Nanobody substitutions against a staphylococcal UPF0435 protein

The target was UPF0435 protein C273_08521 from Staphylococcus.

Target sequence: MAKNIEDMIIDIRERLNLVNQGVLDPESFSEEDKSEIEEIHSFVSSKDNFTPSEMSAITEALGQLRK

Starting nanobody, numbered sequentially along the chain: QVQLQESGGGLVQPGGSLRLSCAASGFKKRIFSFSWVRQAPGEGREWVSDIEGKDDQTFYADSVKGRFTIARDNVKNTLYLLMDSLKSDDTAVYYCARSLRISPNQREYVPLHWGQGTQVTVSS

The two are predicted to dock like this:
Amino acid sequence: MAKNIEDMIIDIRERLNLVNQGVLDPESFSEEDKSEIEEIHSFVSSKDNFTPSEMSAITEALGQLRK
Amino acid sequence: QVQLQESGGGLVQPGGSLRLSCAASGFKKRIFSFSWVRQAPGEGREWVSDIEGKDDQTFYADSVKGRFTIARDNVKNTLYLLMDSLKSDDTAVYYCARSLRISPNQREYVPLHWGQGTQVTVSS
Repeated sequence: MAKNIEDMIIDIRERLNLVNQGVLDPESFSEEDKSEIEEIHSFVSSKDNFTPSEMSAITEALGQLRK
Repeated sequence: QVQLQESGGGLVQPGGSLRLSCAASGFKKRIFSFSWVRQAPGEGREWVSDIEGKDDQTFYADSVKGRFTIARDNVKNTLYLLMDSLKSDDTAVYYCARSLRISPNQREYVPLHWGQGTQVTVSS
């Protein structure tokens, strides 16, 4: 059990956008990127509201990590 | 936990030059940008410059363009801000930050971590 990548990605999707789960498929991320995903998850968890630009920046950044 | 540590600030005369350094842990991050932001006494924070982690493309605020240069050394894990032609208006605490850039055309950023800052004072 660990605070794992899949749980963090699921939480990020819920907080930002549930429409396109194929883009943020929890199984498509690598353990070598866990620290970057943790940084994003911490930021997303720290506030309740995000601008469209913030949501775009976060989604695009995670997309770059995806395989 | 991310560590960012600025250094290189000091007192300099108008027209002078200064190089700021930011030692960073985990500097090989392809999704983050690394930014310099400054805060003058009694004012809000002002974005100065950033460099993208993935391709080293650089961006500058209009107020510093042509005078400041941002650079990164991935071997030493150090971010630099080379400041030339300094003016009294450049007096501020300078911070480095690890950020996501919100928009390529608006020079907006999401700062995830900040350093503690280094003071730059430009006075005759």

Every structure, and every verdict on whether a change helped binding, was computed rather than measured.

The first mutant changed the binder from R to I at position 30 and L to R at position 112, and was predicted to be a weaker binder. In CDR1, R30 had formed a salt bridge with target D33, while L112 in CDR3 lay against target F43. No reliable complex emerged, and neither substitution could be blamed alone.

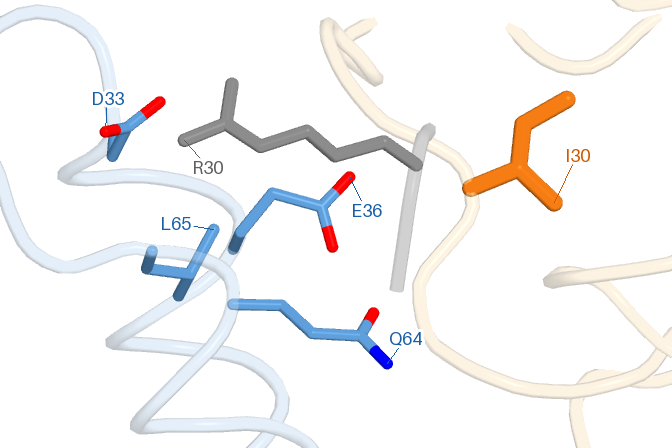
R to I at position 30, with the old side chain gray, the new one orange, and target D33, E36, Q64 and L65 blue. Throughout, dashed lines are the polar contacts of just the one model drawn; the text follows the consensus of the predictions, so the two can differ.

R to D at position 30 was predicted to be neutral for binding. The salt bridge disappeared and the aspartate sat near the like charge of target E36, suggesting that a positive charge here was dispensable. The starting design remained the parent sequence.

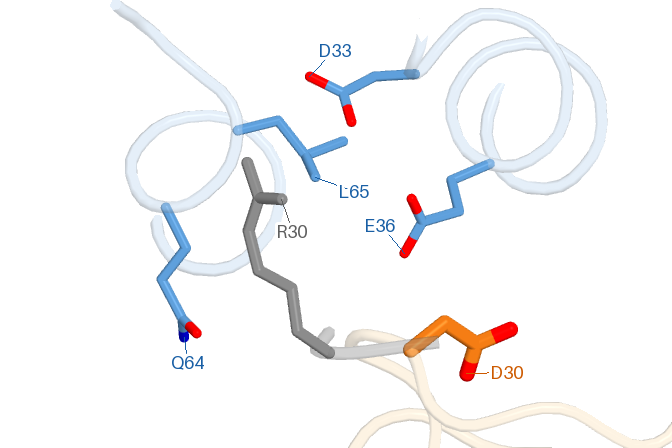
R to D at position 30, with target D33, E36, Q64 and L65.

K to Y at position 29 with F to V at position 32 was expected to strengthen binding. Y29 lost the lysine's hydrogen bond to target S35. V32 gave up the ring's contacts with target E39 and I40 but gained a backbone hydrogen bond to E36. Binder K28 now reached target E36, and binder R30 hydrogen-bonded to the target backbone at Q64 and L65, so CDR1 may have settled into a better fit. Both substitutions were kept.

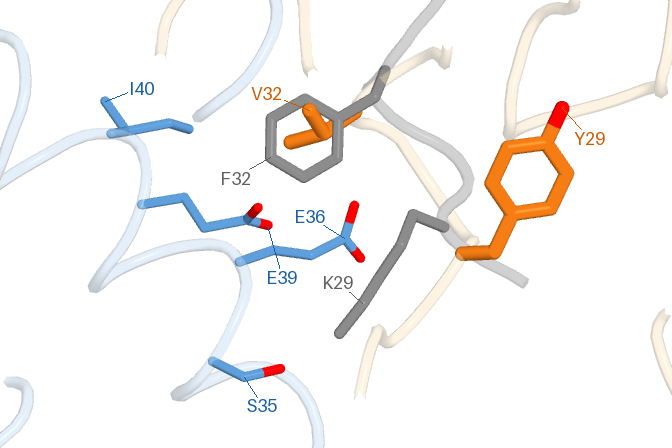
K to Y at position 29 and F to V at position 32, with target S35, E36, E39 and I40.

In predicted binding, R to N at position 98 with V to N at position 110 was a large step backward. These CDR3 residues had supplied salt bridges to target E36 and E39 and packing against target F43 and E54, respectively. Asparagine offers neither a charge nor a nonpolar surface, which may explain why the mutant could not be placed reliably.

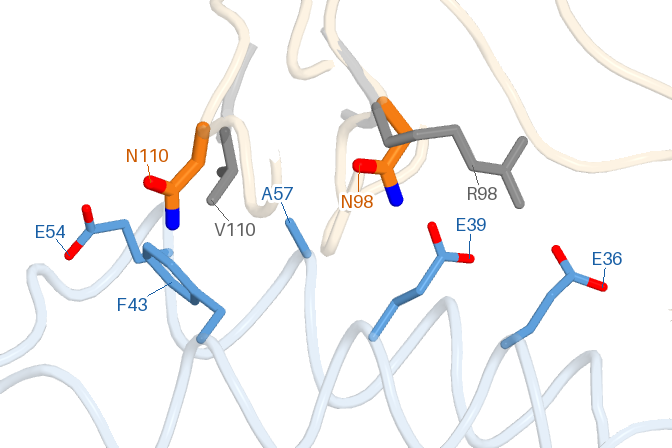
R to N at position 98 and V to N at position 110, overlaid on the parent pose, with target E36, E39, F43 and E54.

The mutant with L to R at position 100 was modelled to bind far worse. L100 had rested on A57, I58 and A61 of a target helix, a nonpolar patch probably ill suited to a charged side chain. No convincing binding arrangement was found.

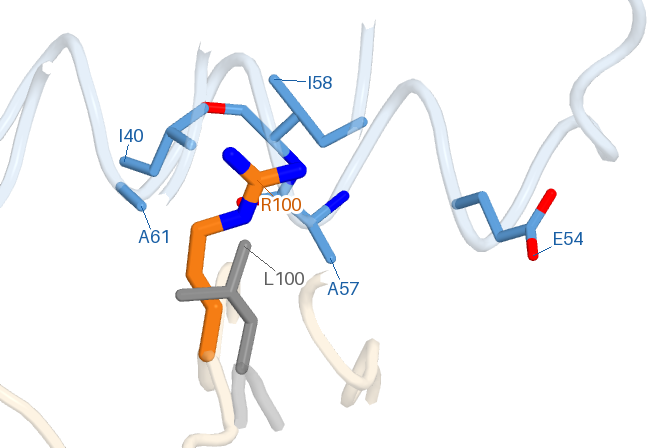
L to R at position 100, overlaid on the parent pose, with target A57, I58 and A61.

Changing I to V at position 31 gave a stronger predicted binder, which became the parent sequence. Valine, one carbon smaller, preserved the backbone hydrogen bond to target E36 and the packing against A61, Q64 and L65. Some contacts elsewhere were lost, including the salt bridge from binder R98 to target E36, so the contacts did not explain the gain.

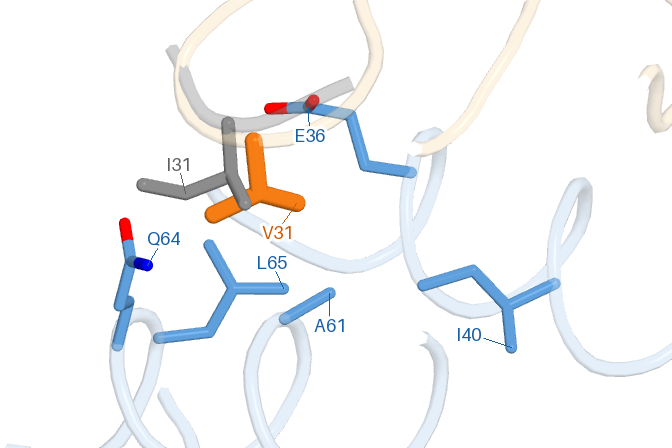
I to V at position 31, with target E36, A61, Q64 and L65.

R to H at position 98 with P to L at position 111 was computed to be highly detrimental to binding. R98 had paired with target E39, whereas P111 only grazed target F43. A shorter, mostly neutral histidine would probably lose that pairing, but replacing proline could also have reshaped the loop. The mutant's placement was too uncertain to tell.

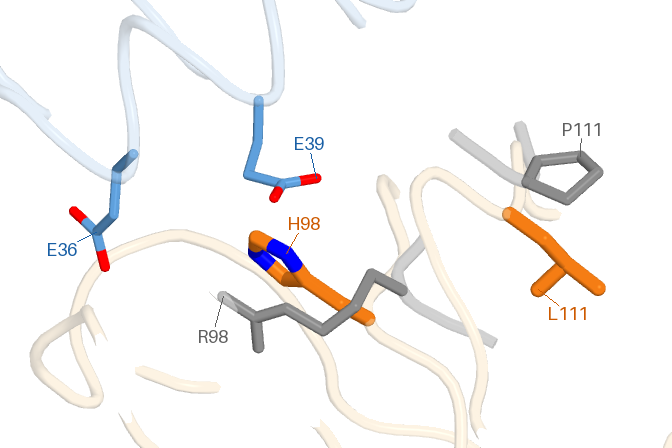
R to H at position 98 and P to L at position 111, with target E36 and E39.

Q to P at position 106 with V to L at position 110 was predicted to strengthen binding. Position 106 had no consistent target contact before or after. L110 met target F43 and E54, as valine had, and perhaps covered them more fully. Both substitutions joined the parent sequence.

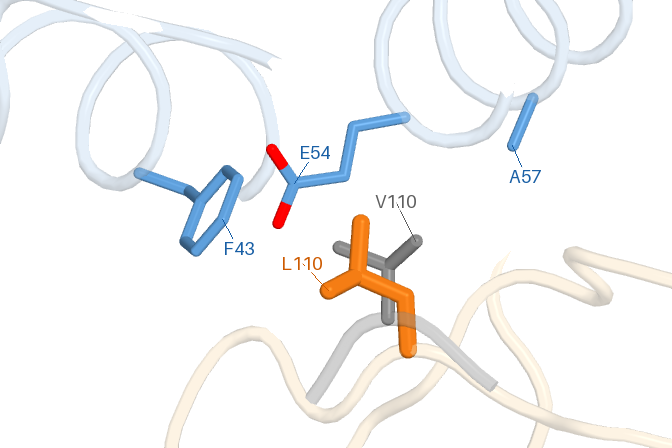
V to L at position 110, with target F43, E54 and A57.

For modelled binding, R to N at position 30 with L to M at position 110 was a major setback. R30 had contacted target D33, E36 and L65, and L110 had lain against target F43 and E54. With no dependable structure, and aspartate tolerated earlier at position 30, the cause remained unclear.

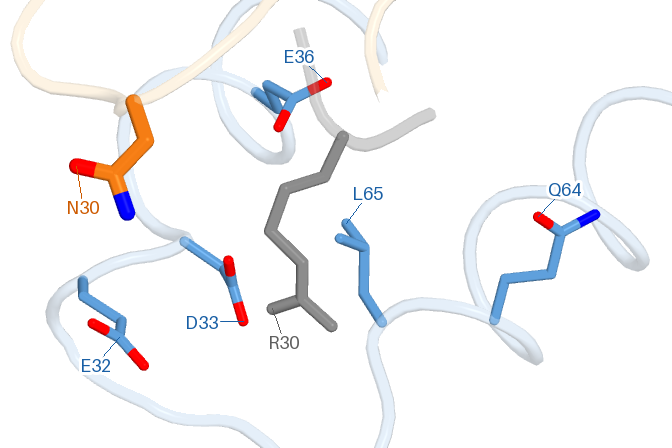
R to N at position 30, overlaid on the parent pose, with target D33, E36 and L65.

The mutant with K to L at position 28 was expected to bind much worse. The lysine had hydrogen-bonded to the backbone of target E32 and leaned on E36, while leucine only brushed S35 and E36. This polar, acidic stretch may have been a poor setting for a hydrophobic side chain.

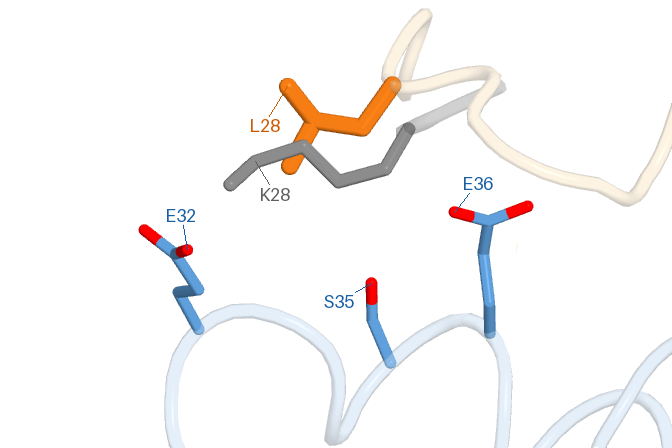
K to L at position 28, with target E32, S35 and E36.

Changing R to H at position 30 and L to K at position 112 left a far weaker predicted binder, with no trustworthy complex. L112 had covered target I40 and F43. As in the first mutant, a charge facing this hydrophobic surface was a plausible cause, but position 30 had again changed too.

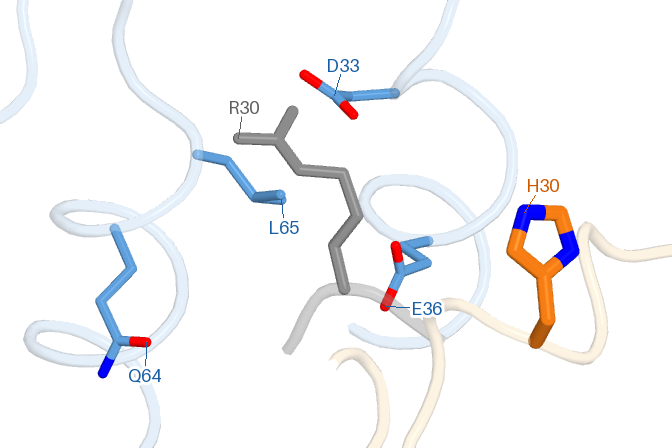
R to H at position 30, overlaid on the parent pose, with target D33, E36, Q64 and L65.

K to S at position 28 with Y to D at position 29 was computed to be neutral for binding and was not kept. S28 lost the hydrogen bond to target E32 but stayed against E36, which D29, like the tyrosine, hardly reached. That bond therefore seemed inessential with a small polar residue at position 28, unless D29 compensated.

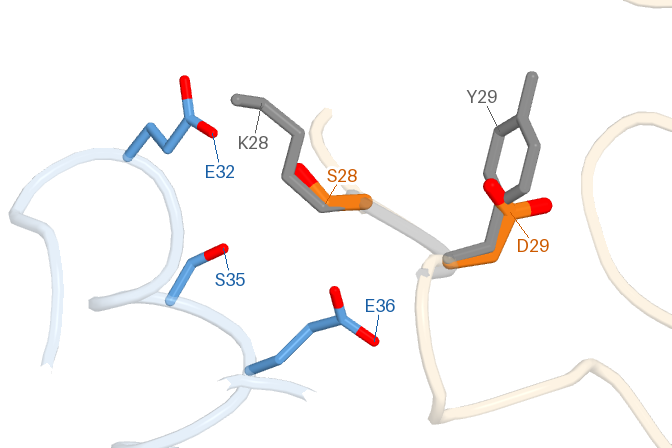
K to S at position 28 and Y to D at position 29, with target E32, S35 and E36.

L to K at position 100 with L to H at position 110 was predicted to weaken binding greatly. The first leucine had covered target A57, I58 and A61, and the second target F43 and E54. Charged or polar replacements probably spoiled this packing, although no reliable complex was available to show it.

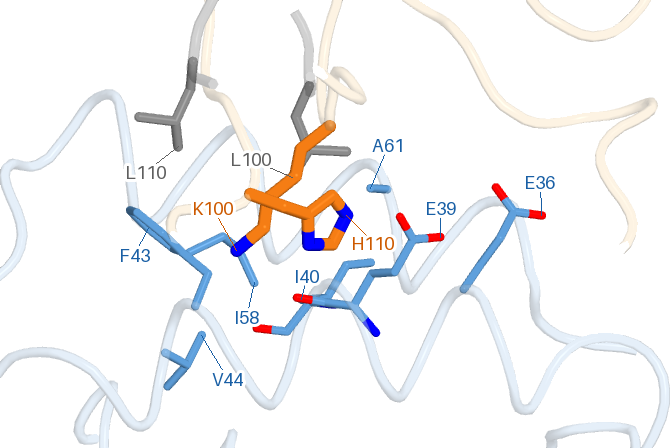
L to K at position 100 and L to H at position 110, overlaid on the parent pose, with target I40, F43, I58 and A61.

R to K at position 101 was neither a gain nor a loss in predicted binding. Both residues are positively charged and only skimmed target A57, so little was probably at stake. The parent sequence retained arginine.

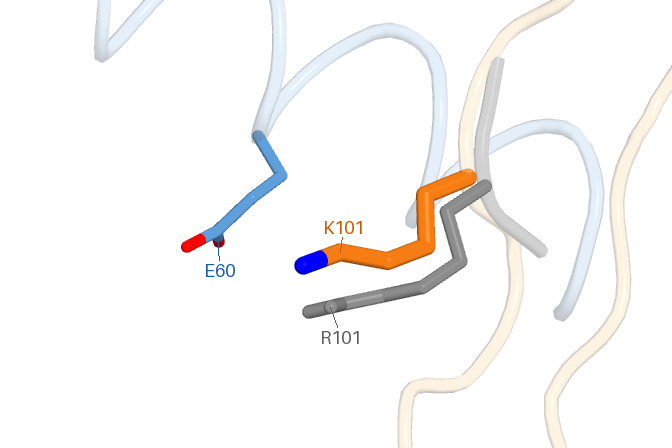
R to K at position 101, with target E60.

The mutant reverting L to V at position 110 was modelled to bind worse. Valine still met target F43 and E54. Because binder P106 stayed in place, this comparison isolated the benefit of leucine, whose longer side chain presumably fitted that surface more closely.

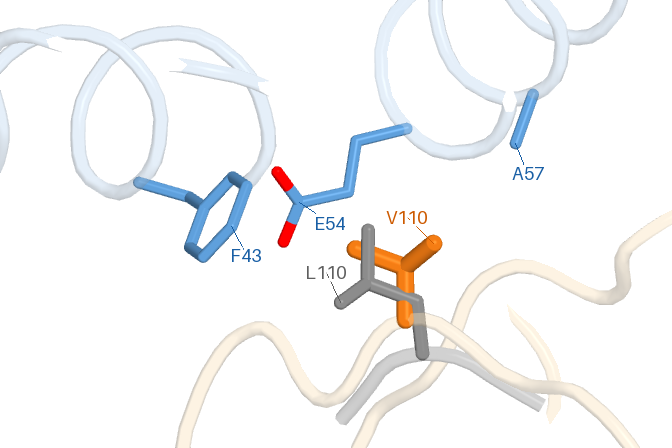
L to V at position 110, with target F43, E54 and A57.

Changing K to S at position 28 and L to M at position 100 gave a much weaker predicted binder. S28 made only glancing contacts, while M100 kept target I58 but traded A57 and A61 for I40. Serine had been tolerated earlier, alongside binder D29, so suspicion fell on the flexible, unbranched methionine, though it was never tested alone.

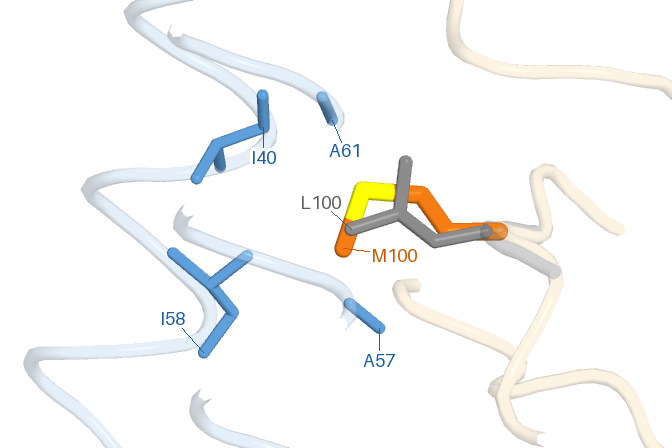
L to M at position 100, with target I40, A57, I58 and A61.

I to R at position 102 with L to K at position 110 was computed to be detrimental to binding. I102 had rested on target S53, whereas arginine scarcely reached target E54. K110 lost the leucine's contacts, and the binder sat differently on the target, perhaps because charged side chains could not replace the nonpolar packing.

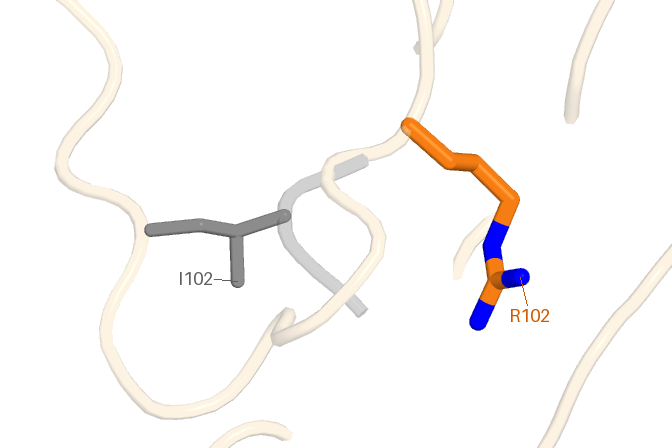
I to R at position 102, with the parent binder overlaid on the new pose and no target residue close enough to draw.

L to D at position 110 was expected to weaken binding sharply, and gave no credible complex. A short, negative side chain would probably cover target F43 poorly and be repelled by target E54.

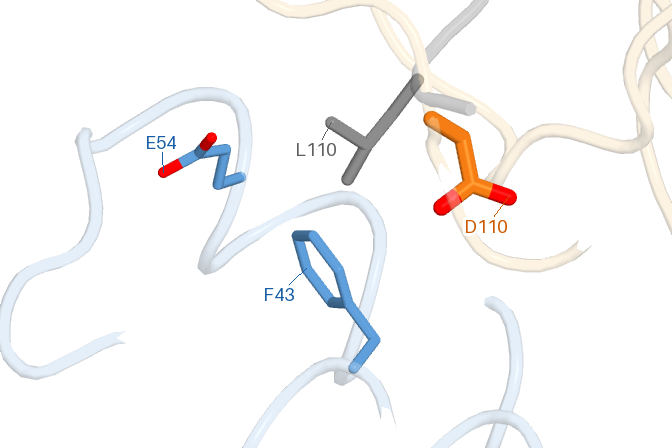
L to D at position 110, with target F43 and E54.

The best design carried Y29, V31, V32, P106 and L110. It was predicted to bind far better than the start, with moderate confidence in its modelled interface.

Final sequence: QVQLQESGGGLVQPGGSLRLSCAASGFKYRVVSFSWVRQAPGEGREWVSDIEGKDDQTFYADSVKGRFTIARDNVKNTLYLLMDSLKSDDTAVYYCARSLRISPNPREYLPLHWGQGTQVTVSS

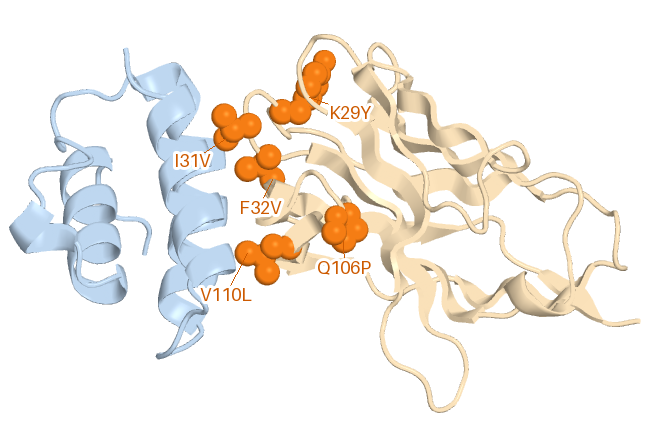
The final complex, with the target pale blue, the binder pale orange, and side chains that differ from the start as orange spheres.

Overall, the predictions favored leucines in CDR3 against the target's hydrophobic helical surface: position 100 on target A57, I58 and A61, position 110 on target F43 and nearby E54, and position 112 on target I40 and F43. Beside them, binder R98 and H113 engaged target E39, and both mutants lacking that arginine fared far worse, although each carried another substitution. In CDR1, the favored design had compact valines at positions 31 and 32, with backbone hydrogen bonds to target E36, a polar residue at position 28, and R30 paired with target D33, though that charge appeared optional in the starting design. The predictions argued against leucine at position 28 and, most consistently, against charged side chains at positions 100, 110 and probably 112.